# A nanobody against the small subunit of molybdopterin converting factor

The nanobody covered a largely hydrophobic patch of β-strands and the adjoining C-terminal tail on the small subunit of molybdopterin converting factor from Bacillota. Charged residues bordered this surface.

Target sequence: MIEVRLFATFREGREKVQFLDPKTYKNAYEVLDYLQIPYEDVAIYLINGRHAKLDDYIKEGDILAIFPPVGGG

Starting nanobody: EVQLVESGGGLVQPGGSLRLSCAASGFTSIPILTAWYRQAPGKGRELVAGIVADGEIIYADSVKGRFTISRDNAKNTLYLQMNSLRPEDTAVYYCAAFVNNPRRRTSYIPYWGQGTLVTVSS

Folding the sequences together gives this model.
């Protein structure tokens, strides 16, 4: 399983932590499709505390953190 | 101009404590994330602790329960209290802030301090 941590406005209507199967979801694009989060709404993306690209592969045990821009913008 | 200046690093024995400070100036908007990162020799920078724009505090699992992030808004200073230090905590610690990029929603403008070295050894 991977752990997906959502922050700020991404939590509206969603559980703040999601557990997903990395055999089903290969990268953040697939995770965002499942969560119905537009790709353009992601300002910061971390894998295990390190800045990552949305197309970087994810693996078993990874912790993802996803942050939107600050609201007024 | 935005500046971040770290202080408080040093040599400490295992089990010891240090308090890091990061003096911030020049910000005109609330950052997406204001945080401490660290970089051990031969490794990339990794998030240690952060404060999200909405006030939520986050910690890397490896430091949870030992490190405490805090902020003094009157002094524009971010702190990291590090207790129960271990040799694997040895790293350069960076203060960082990430603000909205007005040109691209899918990115941010990063600000980094120069870093302060923490060495944990017998």
């Amino acid at each position: 399983m991977i752990e997906v941590r959502l922050f700020a406005t991404f939590r509206e209507g969603r559980e703040k932590v999601q557990f997903l199967d990395p055999k089903t979801y290969k990268n953040a694009y697939e995770v965002l499709d499942y969560l119905q989060i537009p790709y353009e709404d992601v300002a910061i993306y971390l894998i295990n505390g390190r800045h990552a690209k949305l197309d970087d592969y994810i693996k078993e045990g990874d912790i993802l953190a996803i942050f939107p821009p600050v609201g007024g913008g | 101009e935005v500046q971040l200046v770290e202080s408080g690093g040093g040599l400490v024995q295992p089990g010891g404590s240090l308090r890091l400070s990061c003096a911030a100036s020049g910000f005109t908007s609330i950052p997406i994330l204001t945080a401490w990162y660290r970089q051990a020799p031969g490794k990339g920078r990794e998030l240690v602790a952060g404060i999200v724009a909405d006030g939520e505090i986050i910690y890397a699992d490896s430091v949870k329960g030992r490190f405490t992030i805090s902020r003094d808004n009157a002094k524009n200073t971010l702190y990291l209290q590090m207790n129960s230090l271990r040799p694997e905590d040895t790293a350069v610690y960076y203060c960082a802030a990430f603000v909205n990029n007005p040109r691209r929603r899918t990115s941010y403008i990063p600000y980094w301090g120069q870093g302060t070295l923490v060495t944990v050894s017998s």

Residues are numbered sequentially along each chain, without an antibody scheme. The nanobody's three CDR loops lay over target F7, I44, H51, F67, P69 and V70 and formed salt bridges with R11 and D41. Its framework reached target R5, L46, G49 and H51.

All structures and binding effects described here were predicted by computation, and none was measured. Each variant was made from, and compared with, the best design so far, called the template.

## D54F/F98H

The pair D54F/F98H was computed to be unfavorable. In CDR2, D54 had grazed target A8, whereas phenylalanine lay against target V70. In CDR3, F98 had contacted target I44 and H51, and histidine kept only I44. A more polar ring may have suited that hydrophobic neighbor poorly, but either mutation could have been responsible.

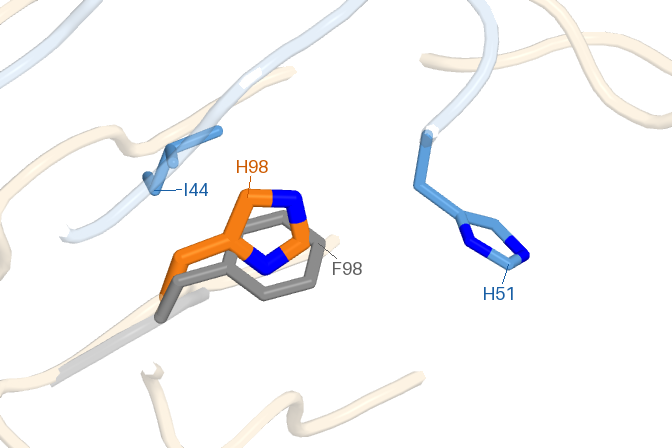
F98H beside target I44 and H51, with the old side chain gray, the new one orange and target residues blue. The close-ups each come from a single predicted structure, whose polar contacts are dashed; the discussion ignores those that don't recur across predictions.

## F98Y

On its own, F98Y was computed to be unfavorable. Tyrosine retained both target partners and added a hydrogen bond to H51, but nanobody Y37 and Y108 lost theirs to the same histidine. The extra hydroxyl probably disturbed an existing polar network, at a cost that new packing by nanobody L33, Y108 and W112 did not repay.

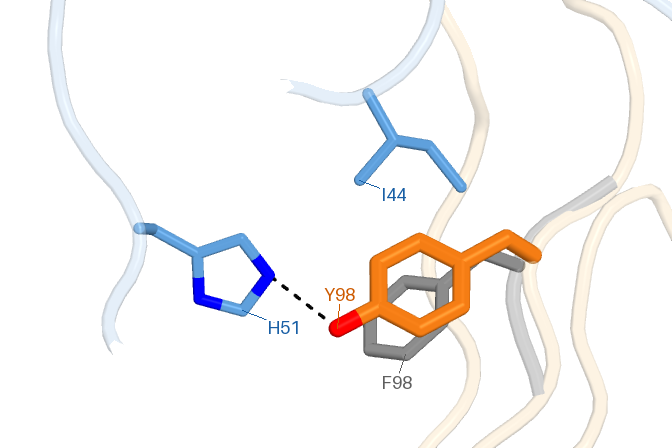
F98Y with target I44 and H51.

## I30F/E56Q

A strongly unfavorable effect was computed for I30F/E56Q. I30 in CDR1 had only brushed target V70, while E56 in CDR2 had rested on target F7 and formed a salt bridge with R11. Neutral glutamine cannot supply that charge pairing, but the variant could not be placed reliably on the target, and the share of each mutation remained unknown.

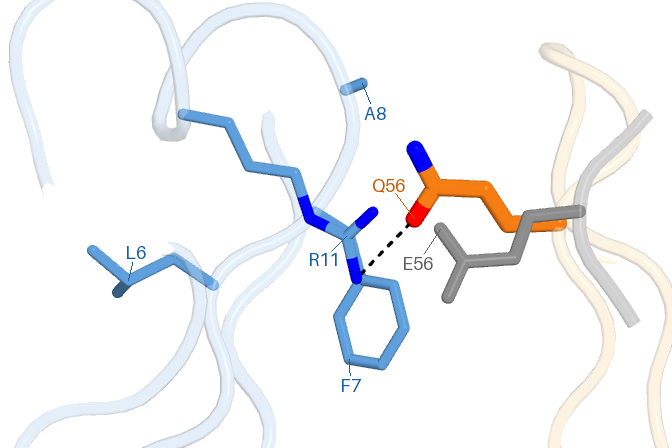
E56Q with target L6, F7, A8 and R11.

## P31G/I32L

The CDR1 mutations P31G/I32L were computed to be highly unfavorable. P31 had made marginal contact with target V70, and I32 had nestled against I44, P69 and V70. No dependable bound arrangement emerged. Glycine may have loosened a loop that proline had restrained, or leucine's different branching may have fitted the patch poorly.

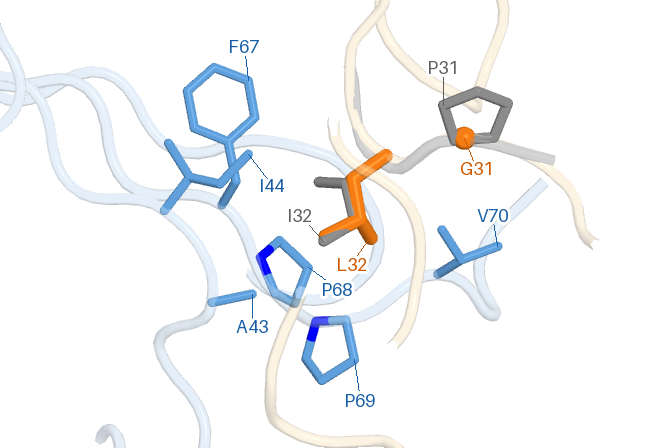
P31G/I32L with target A43, I44 and F67 through V70.

## I32V

Shortening one CDR1 side chain, I32V, was computed to be unfavorable. Valine still met target I44 and V70 and picked up A43, but it no longer touched P69. Isoleucine's additional carbon seemed to help it span the distance between strand and tail.

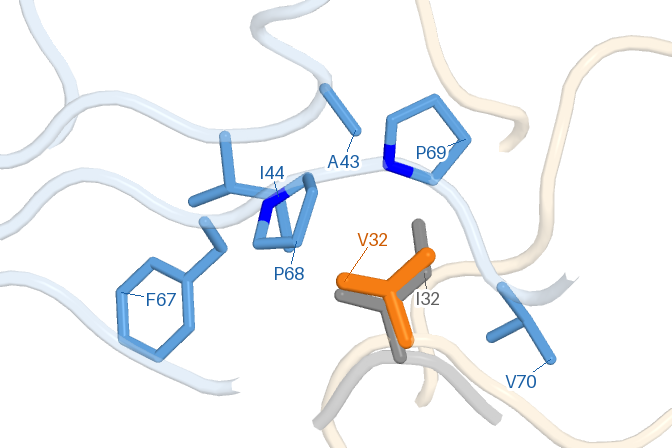
I32V with target A43, I44 and F67 through V70.

## N100W

In CDR3, the computed effect of N100W was unfavorable. Asparagine had lain against target P69 and V70 and hydrogen-bonded to the V70 backbone. Tryptophan contacted A43 and P69, giving up both interactions with V70. Although nanobody L33 and Y108 also gained packing, nonpolar contact apparently made a poor substitute for the amide's fit to the tail.

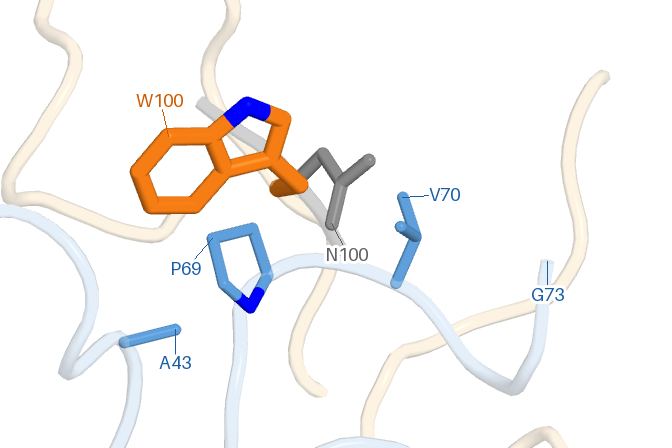
N100W with target A43, P69, V70 and G73.

## D54N

D54N was computed to be favorable, and this variant became the template. Where aspartate had scarcely reached target A8, asparagine settled against it. Nearby, nanobody E56 exchanged its contact with target F7 for packing on R11 and a hydrogen bond to the A8 backbone, while nanobody L33 gained target I44. Removing a negative charge close to E56 may have let CDR2 sit more closely on the target loop.

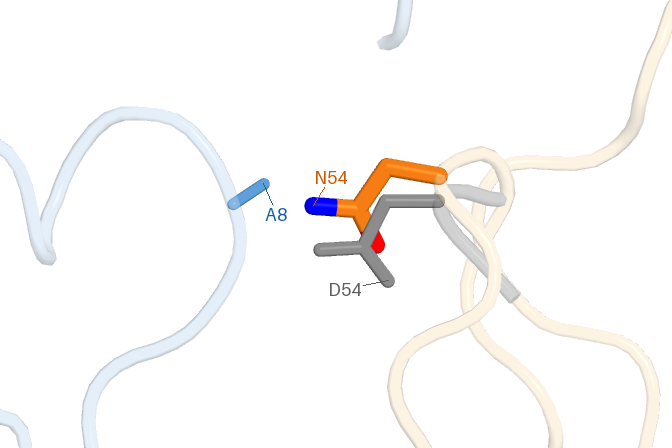
D54N with target A8.

## A53R

With N54 in place, A53R was computed to be strongly unfavorable. The CDR2 alanine had packed against target V70, whereas arginine only skimmed V70 and G71. Nanobody I32 and N100 also lost V70, and the N100 hydrogen bond moved to the backbone of target P69. The long, charged side chain appeared to unsettle the whole cluster around this valine.

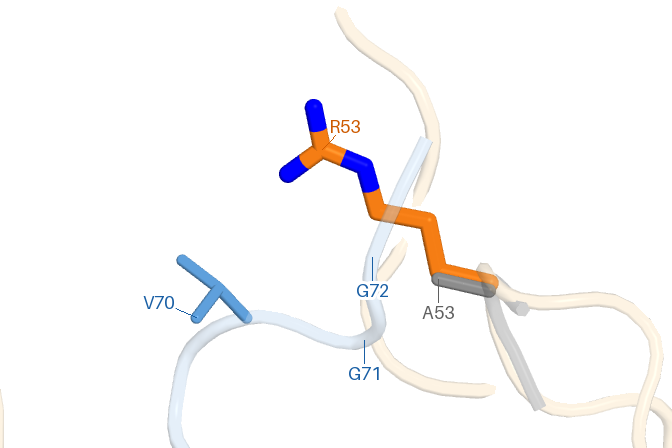
A53R with target V70, G71 and G72.

## A53G/Y108W

Together, A53G/Y108W were computed to be very unfavorable. Glycine lacked the methyl group that had touched target V70 and made no lasting contact. In CDR3, tryptophan kept the tyrosine's packing on target I44 and H51 and added A43, but hydrogen-bonded to the A43 backbone instead of H51. Nanobody I32 also lost target P69, and L33 lost I44. The penalty could not be assigned to either mutation alone.

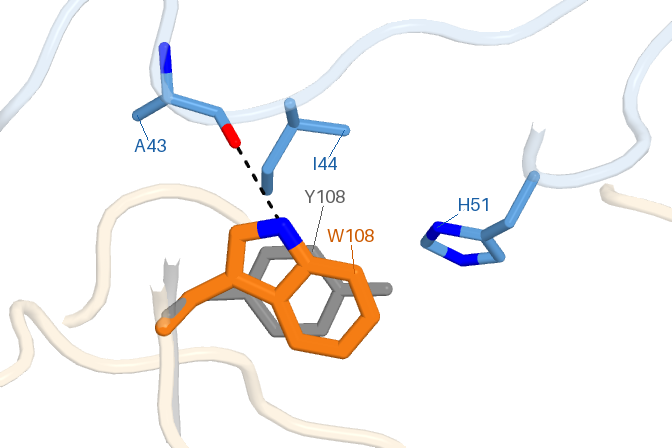
Y108W with target A43, I44 and H51.

## P31L

The computed effect of P31L was strongly unfavorable. Proline and leucine both made only glancing contact with target V70, so the contacts did not explain the result. One possibility is that proline's constrained backbone helped to shape CDR1.

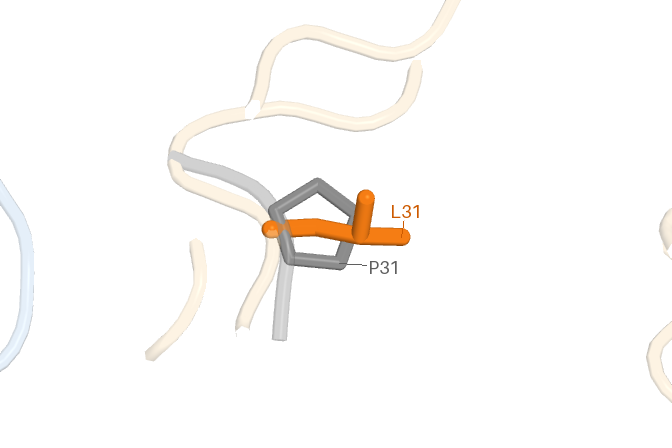
P31L, with no target residue near enough to be drawn.

## F98L

F98L was computed to be essentially neutral and was not carried forward. Leucine maintained contact with target I44 but not H51, and nanobody L33 lost its own contact with I44. An aromatic ring thus seemed dispensable here, provided a nonpolar side chain still covered the target isoleucine.

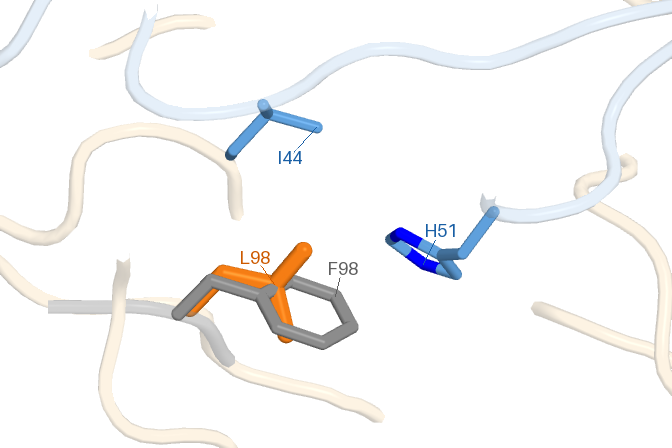
F98L with target I44 and H51.

## I30L/L33D

In CDR1, I30L/L33D was computed to be highly unfavorable. The prediction gave no trustworthy placement of the nanobody. In the template, I30 lay at the fringe of target V70, while L33 covered I44 and F67. Burying a carboxylate against those hydrophobic residues would be costly, making L33D a plausible cause, though it was not tested separately.

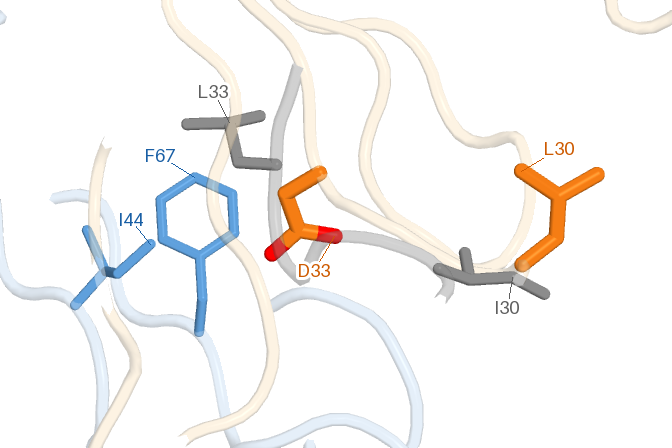
I30L/L33D laid onto the template's pose, with target I44 and F67.

## T106G

Removing a CDR3 side chain through T106G was computed to be favorable, and the mutation joined N54 in the template. Threonine had leaned on the helical target residue E40, whereas glycine formed a hydrogen bond with it, backbone to backbone. Neighboring nanobody R105 shifted its packing from target P69 to E40. Loss of the β-branched side chain may have eased the loop's approach to the helix.

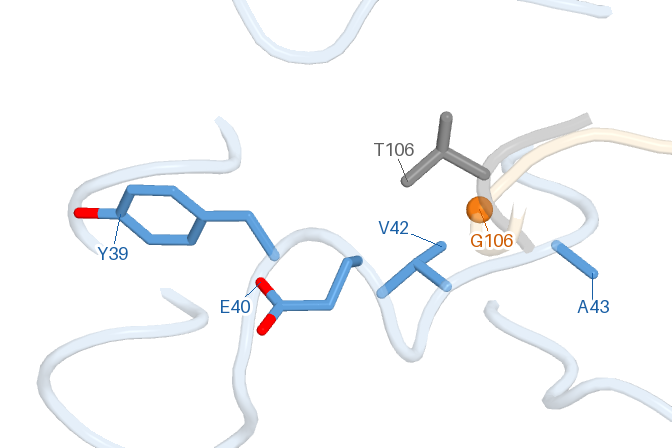
T106G with target Y39, E40, V42 and A43.

## N100M

N100M was computed to be strongly unfavorable. The complex was too uncertain for new contacts to be read. Methionine's side chain cannot reproduce the asparagine's hydrogen bond to the backbone of target V70, so this result, like that for tryptophan, suggested a need for a compact polar group beside the tail.

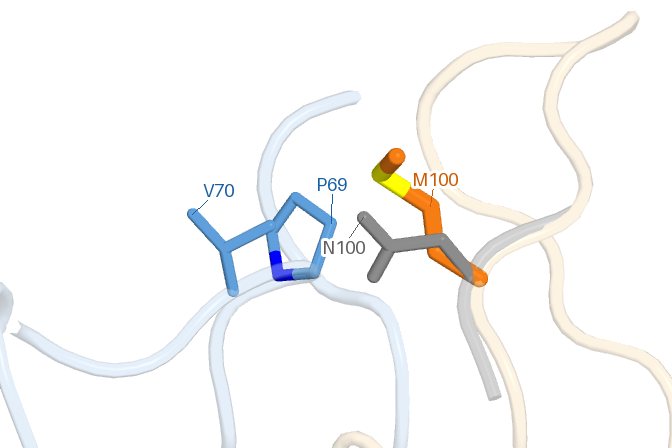
N100M with target P69 and V70.

## N54M/I57W

The CDR2 pair N54M/I57W was computed to make little difference, and the template was retained. Methionine contacted target A8 as asparagine had, and tryptophan, like isoleucine, hardly engaged target F7. Unless opposing effects canceled, position 54 did not require an amide, consistent with the earlier gain having come from removal of charge.

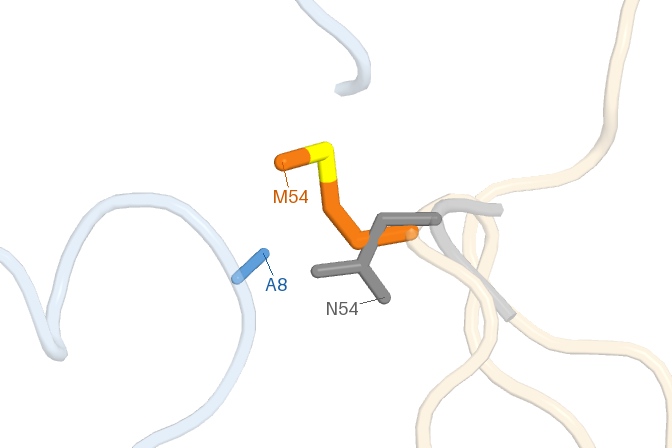
N54M with target A8.

## A53Y/G106S

The combination A53Y/G106S was computed to be favorable and became the template. Tyrosine preserved the alanine's contact with target V70 and extended to A8. Serine packed against target E40 in place of glycine's backbone hydrogen bond. Elsewhere, nanobody Y59 gained a backbone hydrogen bond to target R5, I58 gained packing on F67, and R105 returned to P69. A ring bridging two target loops could explain why tyrosine fared differently from arginine, although its effect was not isolated from the serine's.

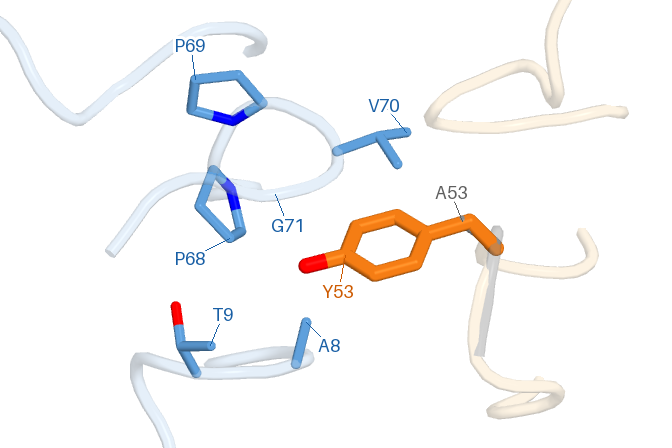
A53Y with target A8, T9 and P68 through G71.

## The final design

The best design carried A53Y/D54N/T106S relative to the start. Its predicted binding was far more favorable, and its interface was modelled with confidence.

Final nanobody: EVQLVESGGGLVQPGGSLRLSCAASGFTSIPILTAWYRQAPGKGRELVAGIVYNGEIIYADSVKGRFTISRDNAKNTLYLQMNSLRPEDTAVYYCAAFVNNPRRRSSYIPYWGQGTLVTVSS

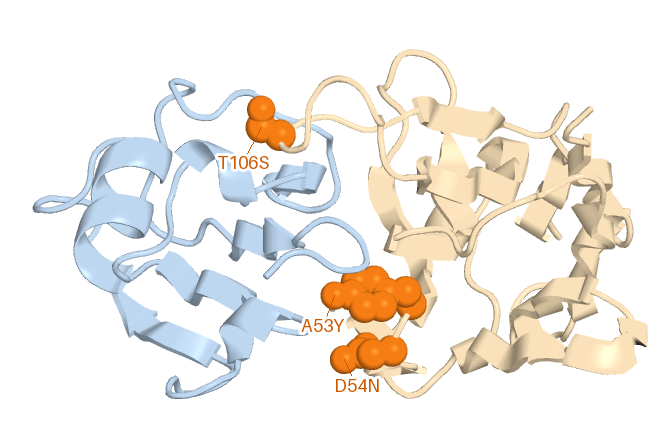
The final complex, with the target pale blue, the nanobody pale orange and side chains that differ from the start as orange spheres.

## What the target wants from a binder

The predictions favored nonpolar cover for target I44, F67, P69 and V70: isoleucine at nanobody position 32, leucine at 33, and phenylalanine or leucine at 98. Around this core, the best design kept hydrogen bonds from nanobody N100 to the target V70 backbone and from Y37 and Y108 to target H51. Nanobody E56, D61 and R105 paired with target R11, R5 and D41, respectively, although none of these salt bridges was tested alone.

At the edges, the predictions favored an uncharged residue at 54, proline at 31, and glycine over threonine at 106. Serine at 106 together with tyrosine at 53 did better still.

They disfavored arginine at 53, a shorter side chain at 32, a hydroxyl on the ring at 98 and large hydrophobic replacements for N100. Paired mutations also argued, less directly, against placing a charge at 33 or removing the one at 56.